User: The target is a bacterial HicB-like antitoxin of toxin-antitoxin system domain-containing protein.

Target sequence: MNYKAVIHPEPDGGFWGEIPALAGCYSQGETVEELMVNLREAATGYLEVLRAEGRTPDPEVQILELAV

Starting nanobody, numbered sequentially along the chain: QVQLVESGGGLVQAGGSLRLSCAASRSKRRFMYMGWYRQAPGKQRELVADIDFFGSADYADSVKGRFTIARDNAKNTAYLQMNSLKPEDTAVYYCNARKNEFDPQPLWGQGTQVTVSS

Predicted structure:
Amino acid sequence: MNYKAVIHPEPDGGFWGEIPALAGCYSQGETVEELMVNLREAATGYLEVLRAEGRTPDPEVQILELAV
Amino acid sequence: QVQLVESGGGLVQAGGSLRLSCAASRSKRRFMYMGWYRQAPGKQRELVADIDFFGSADYADSVKGRFTIARDNAKNTAYLQMNSLKPEDTAVYYCNARKNEFDPQPLWGQGTQVTVSS
């Protein structure tokens, strides 16, 4: 199953990220590659909790470009 | 090696205050969660306070209203202001940091002793 991740650079280096379909699922890393590994870890745990509670994830979000 | 370095512990009289600091050494890594646990002799380590990257804090019932956790993300540092200290607060305080809620290998500090005398 694939989820969209949103990656946020930090001013002094490093990144944090989130998965919009999984509210509250966050992680961090020194590089985008490390962050993606850590987000997979966080999402795996999140989904196990949802399953144990009999809940399902929110629908996937759309990400669109908007010219201004 | 990335380490959490605690400071600010010591001996204080009941009713006094201390401020603990925890800084992540040798890393610009930002942790999604930072907090403090404490362990008194013969007891299990227990959560004292936790704060997420966005500043949302959670506290053990035994310290609510007396302790305040804060963090400075630019300095990669968390602070625990401990007011109205009681002898029951005597413990080793350990800083904790996690990259996400389900981190199987959180970082721990070496611990700082807090001793509250009557």

Advisor: All structures and binding effects here are computed predictions, not laboratory measurements.

User: The first variant is p.Ala57Thr + p.Lys99Arg + p.Phe102Tyr. In the binder, Ala57 has no steady contact, Lys99 meets target Ser27, Gln28, Asn38 and Glu41, and Phe102 rests on target helix residues Ala42, Gly45, Tyr46 and Val49. Can I order it without expecting to lose binding?

Advisor: No, predicted binding drops sharply, and no reliable pose emerges. Either CDR3 change might disturb the fit against the helix, but their effects cannot be separated.

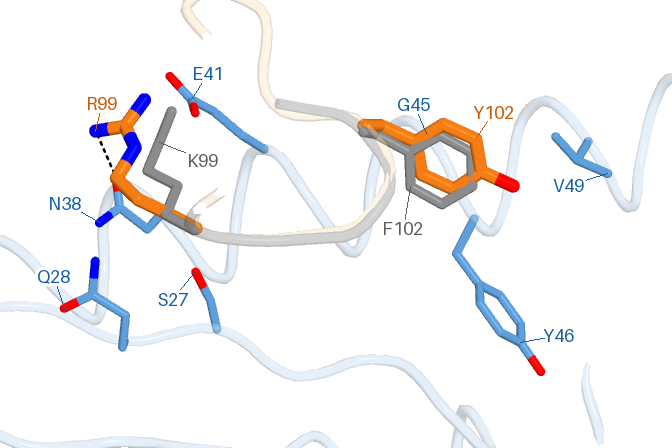
Binder p.Lys99Arg + p.Phe102Tyr near target Ser27, Glu41 and Tyr46, with old side chains gray, new ones orange and target residues blue. Each close-up shows one of several predicted models, with close polar atoms joined by dashes; the text follows the consensus of the predictions, so the two can differ.

User: Binder Arg30 forms a salt bridge with target Asp12, Tyr33 grazes target Gly24 and Tyr26, and Phe102 covers the helix. Does p.Arg30Ala + p.Tyr33Leu + p.Phe102Tyr make the modelled association less stable?

Advisor: Yes, far less stable, with no trustworthy pose. Alanine cannot keep the charge pair, and tyrosine's hydroxyl may suit the largely nonpolar helix patch poorly.

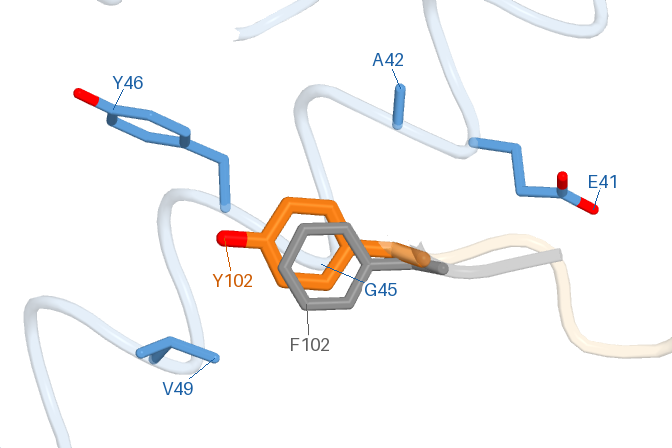
Binder p.Phe102Tyr beside target Ala42, Gly45, Tyr46 and Val49.

User: Binder Arg29 in CDR1 touches target Gln28 and pairs with Glu30 and Glu34, while Pro104 in CDR3 leans on target Glu41. True or false: p.Arg29Ile + p.Pro104Gly weakens predicted binding.

Advisor: True, it is predicted to be much weaker, and placement is uncertain. Isoleucine forfeits the charge facing two glutamates, and glycine may loosen a loop that proline stiffens.

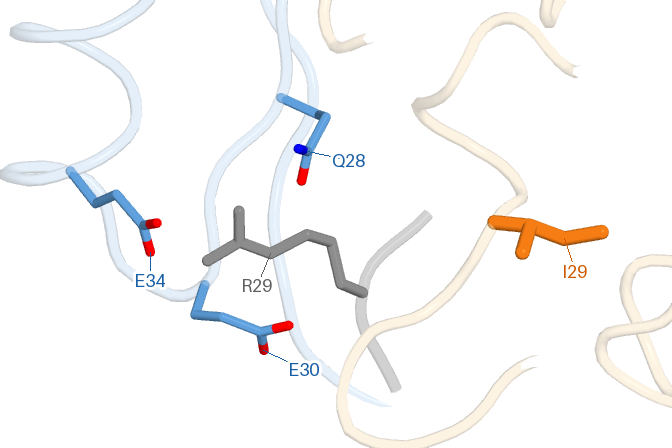
Binder p.Arg29Ile, overlaid on the reference pose, near target Gln28, Glu30 and Glu34.

User: Binder Phe54 touches target Trp16 and Tyr26. Binder Asn100 hydrogen-bonds to target Ser27, Glu41 and the Asn38 backbone, and binder Asp103 sits near that like-charged Glu41. True or false: p.Phe54Trp + p.Asn100Phe + p.Asp103Ala would boost predicted affinity.

Advisor: False; computed affinity falls steeply, leaving no dependable pose. Phenylalanine cannot make asparagine's hydrogen bonds, which may outweigh any relief from removing the acid.

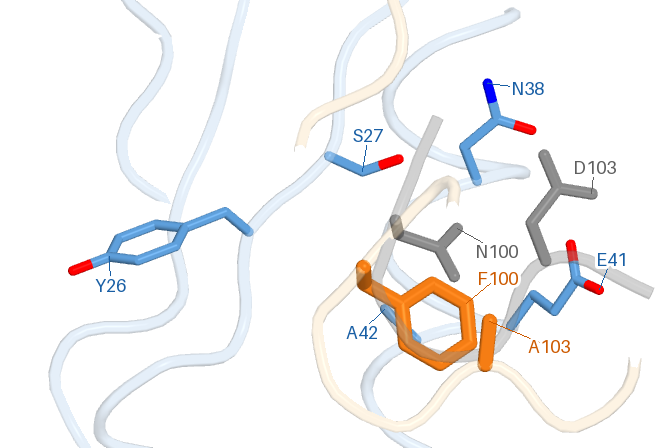
Binder p.Asn100Phe + p.Asp103Ala near target Ser27, Asn38 and Glu41.

User: Binder Met32 lies across target strand residues Trp16, Tyr26, Ser27 and Gln28, and binder Asn100 links strand and helix. Can I order p.Met32Tyr + p.Asn100Gln and expect to keep binding?

Advisor: No, binding likely drops a great deal. The pose is unresolved, but both replacements are larger, so crowding or misaligned hydrogen bonds are plausible.

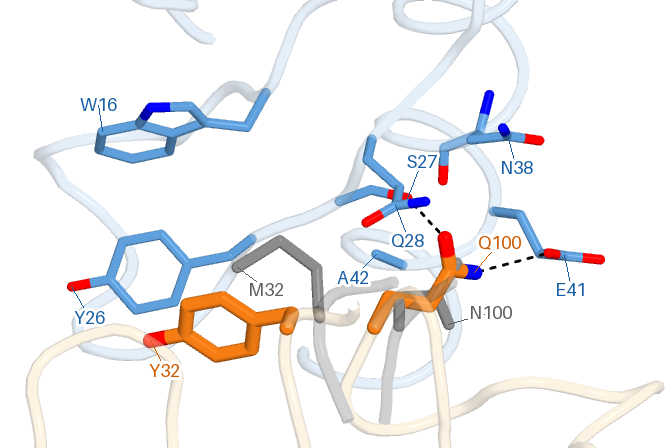
Binder p.Met32Tyr + p.Asn100Gln among target Trp16, Tyr26, Ser27 and Glu41.

User: Binder Phe54 meets the target's Trp16 and Tyr26 rings, while binder Lys99 pairs with target Glu41 and binder Asp103 lies near it. Does p.Phe54Val + p.Lys99Asn + p.Asp103Lys destabilize the predicted association?

Advisor: Yes, the modelled association becomes less stable, without a clear pose. The new lysine apparently cannot make up for losing the aromatic ring and the original lysine.

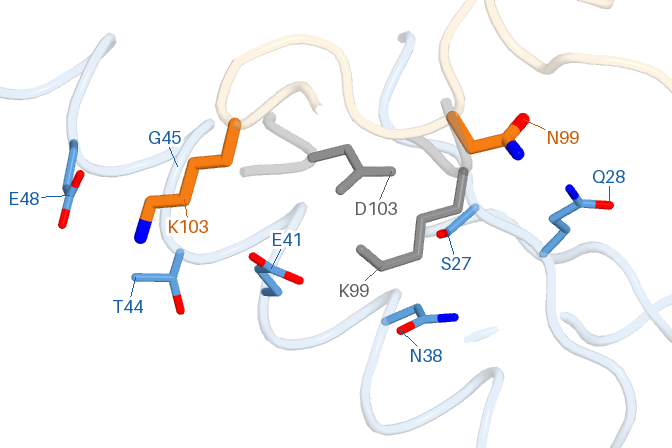
Binder p.Lys99Asn + p.Asp103Lys near target Ser27, Asn38, Glu41 and Glu48.

User: Neither Asp52 in CDR2 nor Glu101 in CDR3 touches the target steadily. True or false: p.Asp52Asn + p.Glu101Leu makes the nanobody a weaker predicted binder.

Advisor: False, it is predicted to bind more strongly and becomes the reference, the design that further changes build on. Asn52 only brushes target Tyr26, and Leu101 has no steady partner. Binder Lys28 loses contact with target Asp12, as does binder Met32 with target Ser27. The contacts don't explain the gain, though removing two negative charges may ease repulsion from this acidic target.

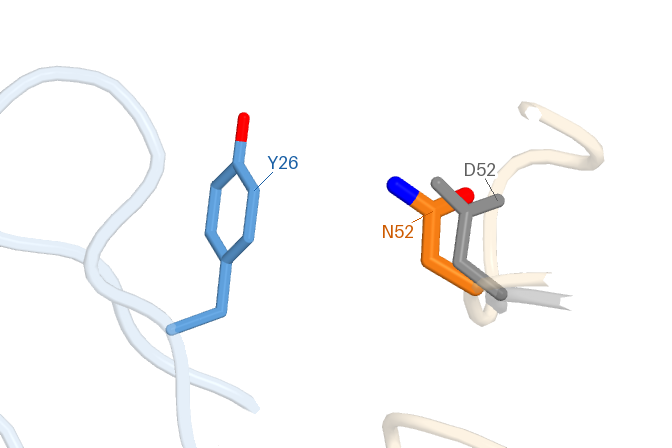
Binder p.Asp52Asn beside target Tyr26.

User: In this reference, the backbone of Phe31 hydrogen-bonds to target Gln28, Phe54 touches target Trp16 and Tyr26, and Asp58 has no steady contact. True or false: p.Phe31Tyr + p.Phe54Leu + p.Asp58Val would raise computed affinity.

Advisor: True, predicted affinity goes up, making this the reference. Tyr31 grazes target Gln28, Leu54 keeps only target Tyr26, and Val58 has no lasting contact. Binder Arg29 gains a hydrogen bond to the target's Gly13 backbone, binder Met32 regains target Ser27, and binder Arg30 loses its bridge to target Asp12. The new bond or the removal of another acid may help, but no single change can take credit.

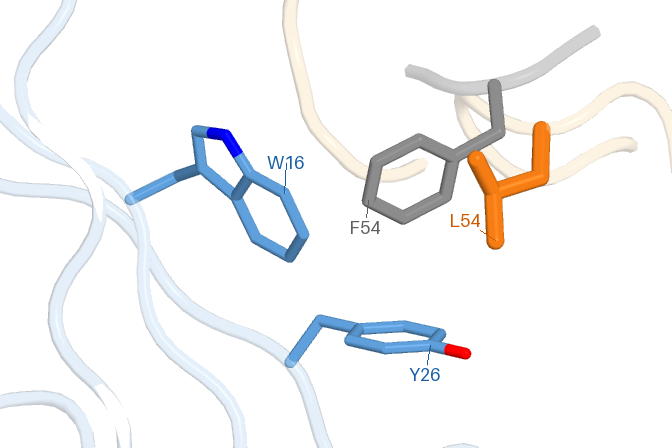
Binder p.Phe54Leu beside target Trp16 and Tyr26.

User: Binder Arg29 now holds target Gly13 and Glu30, Phe53 rests on target Trp16 and Tyr26, and Phe102 covers the helix. Can I order p.Arg29Ser + p.Phe53Trp + p.Phe102Tyr with no expected loss of binding?

Advisor: No, predicted binding falls sharply and the pose moves. Ser29 just reaches target Gln28, neither new ring finds a steady contact, and binder Arg30 and Met32 lose their backbone bonds to that glutamine. The larger rings may not fit where the phenylalanines sit.

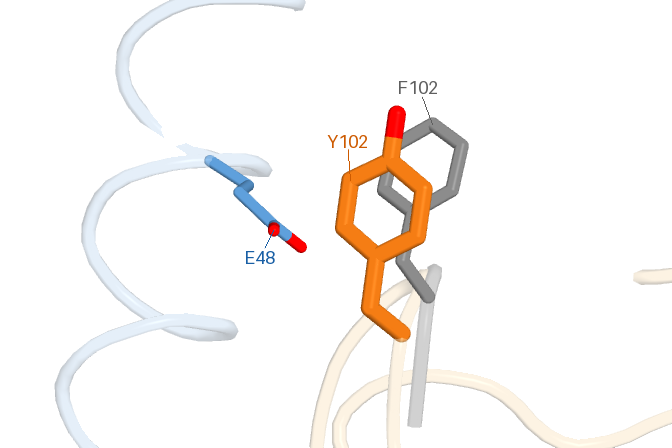
Binder p.Phe102Tyr near target Glu48, with the old binder overlaid on the new pose.

User: Binder Tyr33 now lies against target Tyr26 and hydrogen-bonds to the Gly24 and Tyr26 backbone, while binder Pro104 touches target Glu41. Does p.Tyr33Phe + p.Pro104Arg make the modelled association less stable?

Advisor: No, it is predicted to be more stable, and this variant becomes the reference. Phe33 keeps the ring contact without the hydroxyl's bonds. Arg104 still touches target Glu41 and adds a hydrogen bond through its own backbone. Binder Lys99 loses its salt bridge, and binder Leu54 eases off target Tyr26. The new bond and extra positive charge may outweigh those losses.

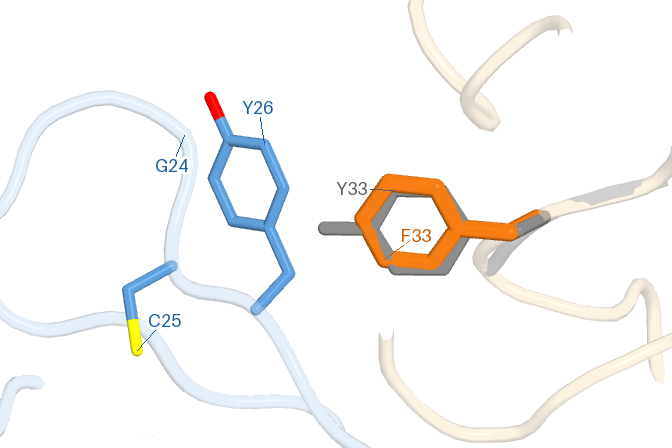
Binder p.Tyr33Phe beside target Gly24, Cys25 and Tyr26.

User: Binder Tyr31 and Leu54 skim target Gln28 and Tyr26 respectively, and binder Leu101 has no steady partner. True or false: p.Tyr31Phe + p.Leu54Phe + p.Leu101Ala weakens predicted binding.

Advisor: True, it is predicted to be weaker, even though Phe54 regains target Trp16 and Tyr26. Binder Arg29 trades its bonds to the target's Asp12 and Gly13 backbone for contacts with Gln28 and Glu34. That grip on the target loop may matter more than extra aromatic packing.

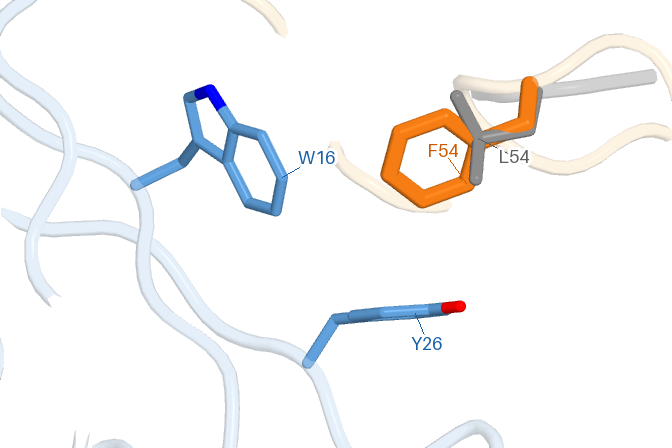
Binder p.Leu54Phe beside target Trp16 and Tyr26.

User: In the reference, Arg30 pairs with target Glu10 and bonds through its backbone to target Gln28, Leu54 grazes target Tyr26, and Phe102 sits on the helix. True or false: p.Arg30Leu + p.Leu54Ile + p.Phe102Leu would boost modelled affinity.

Advisor: False; predicted affinity plunges, with no credible pose. Leucine offers neither arginine's charge nor phenylalanine's flat face, and either loss could be responsible.

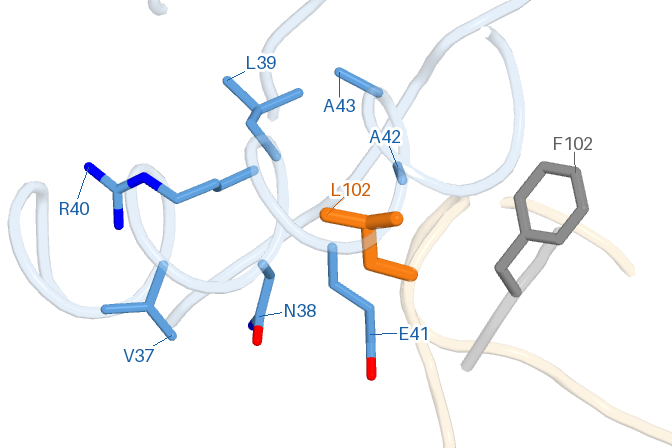
Binder p.Phe102Leu, overlaid on the reference pose, near target Asn38, Glu41 and Ala42.

User: Binder Arg30 holds target Glu10, while binder Lys99 lies along target Gln28 and Asn38, its backbone bonded to Ser27. Can I order p.Arg30Tyr + p.Lys99Thr and expect binding to hold?

Advisor: No, binding likely drops steeply, and no pose is convincing. Two positive charges disappear, and short, branched threonine probably cannot reproduce lysine's packing.

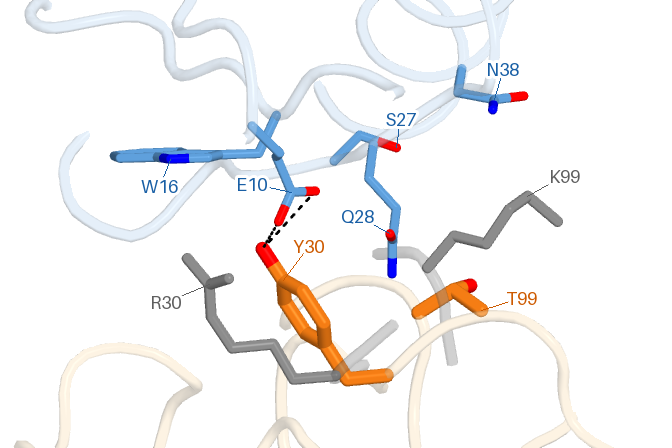
Binder p.Arg30Tyr + p.Lys99Thr near target Glu10, Ser27, Gln28 and Asn38.

User: Binder Arg30 engages target Glu10 and Gln28, and binder Phe53 meets target Trp16 and Tyr26. Does p.Arg30His + p.Phe53Tyr make the predicted complex less stable?

Advisor: Yes, computed stability is far lower. His30 touches target Glu10 and hydrogen-bonds to Asp12, while Tyr53 bonds to target Glu10 and keeps Trp16. Binder Asn52 and Leu54 gain packing, but binder Arg29 releases the target's loop backbone. The new contacts seem a poor exchange for that grip and the salt bridge.

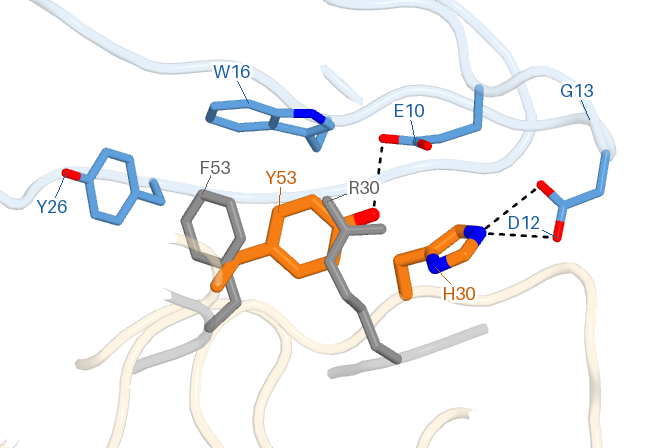
Binder p.Arg30His + p.Phe53Tyr among target Glu10, Asp12, Trp16 and Tyr26.

User: Binder Arg30 pairs with target Glu10, and binder Arg104 holds target Glu41. True or false: p.Arg30Lys + p.Arg104Tyr gives a weaker predicted binder.

Advisor: True, modelled binding is much weaker, with no reliable placement. Lysine keeps the charge but may lack the geometry of arginine's forked tip, and tyrosine removes a positive charge beside a target glutamate.

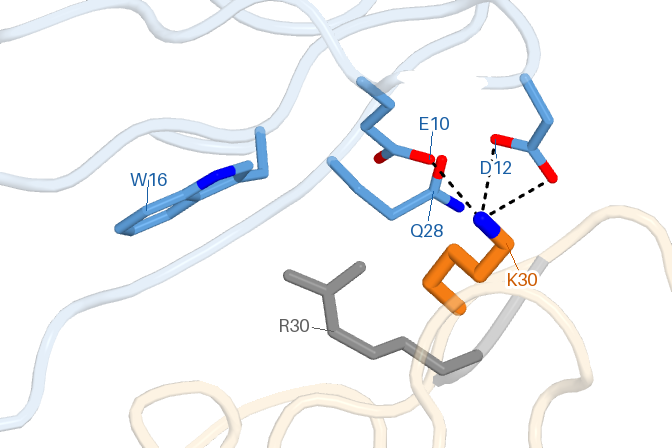
Binder p.Arg30Lys near target Glu10, Asp12, Trp16 and Gln28.

User: Binder Phe53 contacts target Trp16 and Tyr26, and binder Lys99 contacts target Ser27, Gln28 and Asn38. True or false: p.Phe53Tyr + p.Lys99Arg would increase predicted affinity.

Advisor: False; expected affinity goes far down as the binder repositions. Tyr53 again bonds to target Glu10, and Arg99 merely skims target Tyr26 and Ser27. Binder Arg30 gains contacts with the target loop while binder Arg29 loses them. The hydroxyl or the bulkier arginine may favor a poorer arrangement.

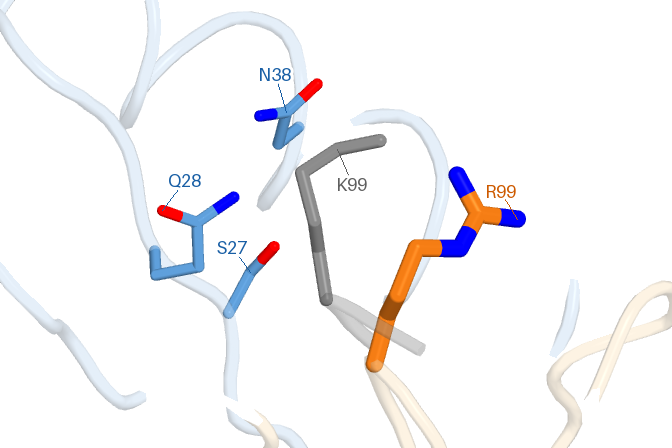
Binder p.Lys99Arg beside target Ser27, Gln28 and Asn38.

User: Binder Lys28 hardly reaches target Asp12, while binder Phe102 spans target Ala42, Gly45, Tyr46 and Val49. Can I order p.Lys28Arg + p.Phe102Val without a predicted loss of binding?

Advisor: No, a large loss is predicted, with an altered pose. Arg28 brushes target Glu30, and Val102 keeps only target Gly45. Binder Leu101 moves onto target Tyr46, and binder Arg29 leaves the target loop. Valine is probably too small for the helix patch.

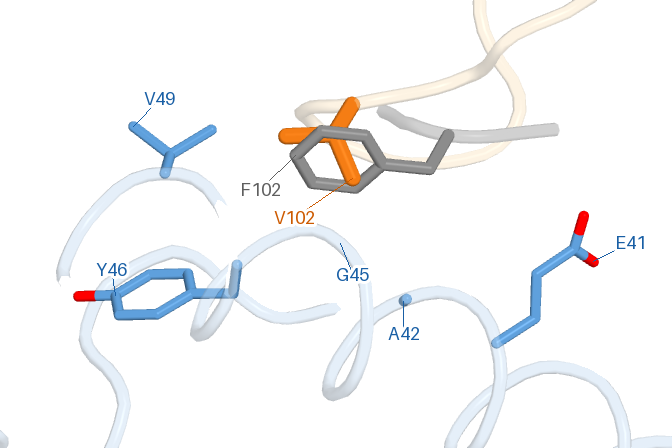
Binder p.Phe102Val beside target Ala42, Gly45, Tyr46 and Val49.

User: Binder Arg29 grips target Asp12, Gly13 and Glu30, Met32 lies across the target strands, and Asn100 bonds to target Ser27, Asn38 and Glu41. Does p.Arg29His + p.Met32Tyr + p.Asn100Tyr destabilize the modelled association?

Advisor: Yes, predicted stability falls greatly, and the pose is undetermined. Rigid rings probably cannot match arginine's reach, methionine's flexibility or asparagine's compact hydrogen bonding.

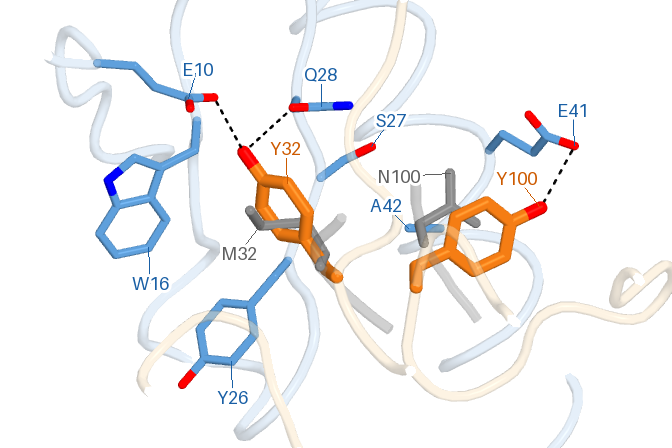
Binder p.Met32Tyr + p.Asn100Tyr among target Trp16, Tyr26, Ser27 and Glu41.

User: Binder Phe33 rests on target Tyr26, which binder Leu54 grazes, and Phe102 covers the target helix. True or false: p.Phe33Leu + p.Leu54Lys + p.Phe102Arg weakens computed binding.

Advisor: True, predicted binding is far weaker, with no settled pose. Even on an acidic target, positive charges probably cost more than they return when they face nonpolar patches.

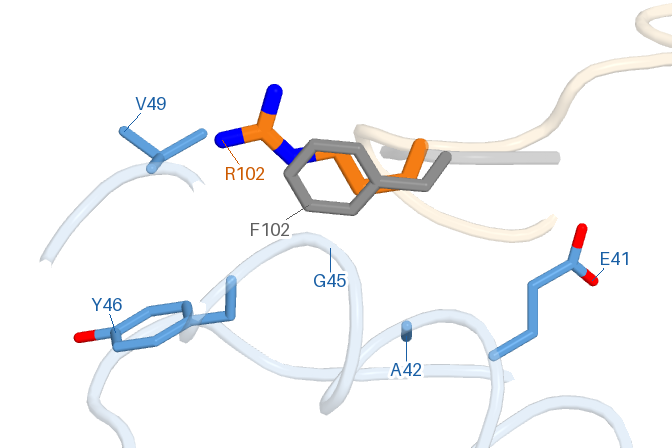
Binder p.Phe102Arg near target Glu41, Ala42, Gly45, Tyr46 and Val49.

User: Which design is best overall?

Advisor: The reference carrying p.Phe31Tyr + p.Tyr33Phe + p.Asp52Asn + p.Phe54Leu + p.Asp58Val + p.Glu101Leu + p.Pro104Arg. It is predicted to bind far better than the start, with a confidently modelled interface.

Its sequence: QVQLVESGGGLVQAGGSLRLSCAASRSKRRYMFMGWYRQAPGKQRELVADINFLGSAVYADSVKGRFTIARDNAKNTAYLQMNSLKPEDTAVYYCNARKNLFDRQPLWGQGTQVTVSS

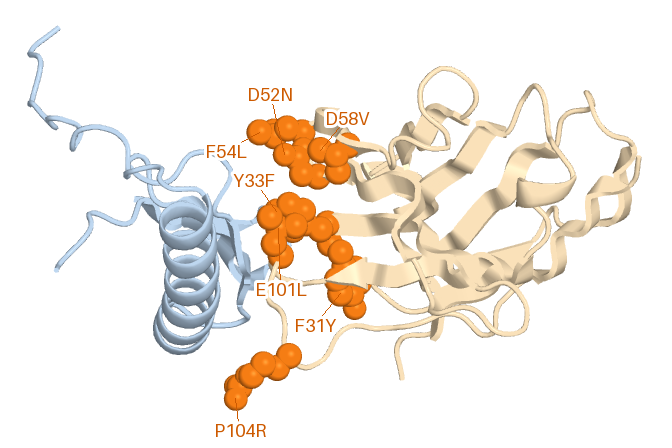
The whole final complex, with the target pale blue, the binder pale orange and side chains that differ from the start as orange spheres.

User: What does this target want from a binder?

Advisor: Every variant combines changes, so individual roles are inferred. In CDR1, the predictions favor two arginines: Arg29 for target Glu30 and the Asp12 and Gly13 backbone, and Arg30 for target Glu10. The target's Trp16 and Tyr26 patch suits nonpolar partners, here the binder's flexible Met32 and its Phe33 and Phe53 rings.

In CDR3, they favor Lys99 along target Ser27, Gln28 and Asn38, a compact Asn100 hydrogen-bonding to both strand and helix, and Phe102 on the helix face around target Gly45. Arg104 appears to suit its place beside target Glu41.

Around that core, the predictions favor less negative charge, since each improved variant removes an acid lacking steady contacts or adds an arginine. They disfavor enlarging binder Met32 or Asn100, replacing Arg29, Arg30 or Lys99, and swapping out Phe53 or Phe102, even for a residue as similar as tyrosine.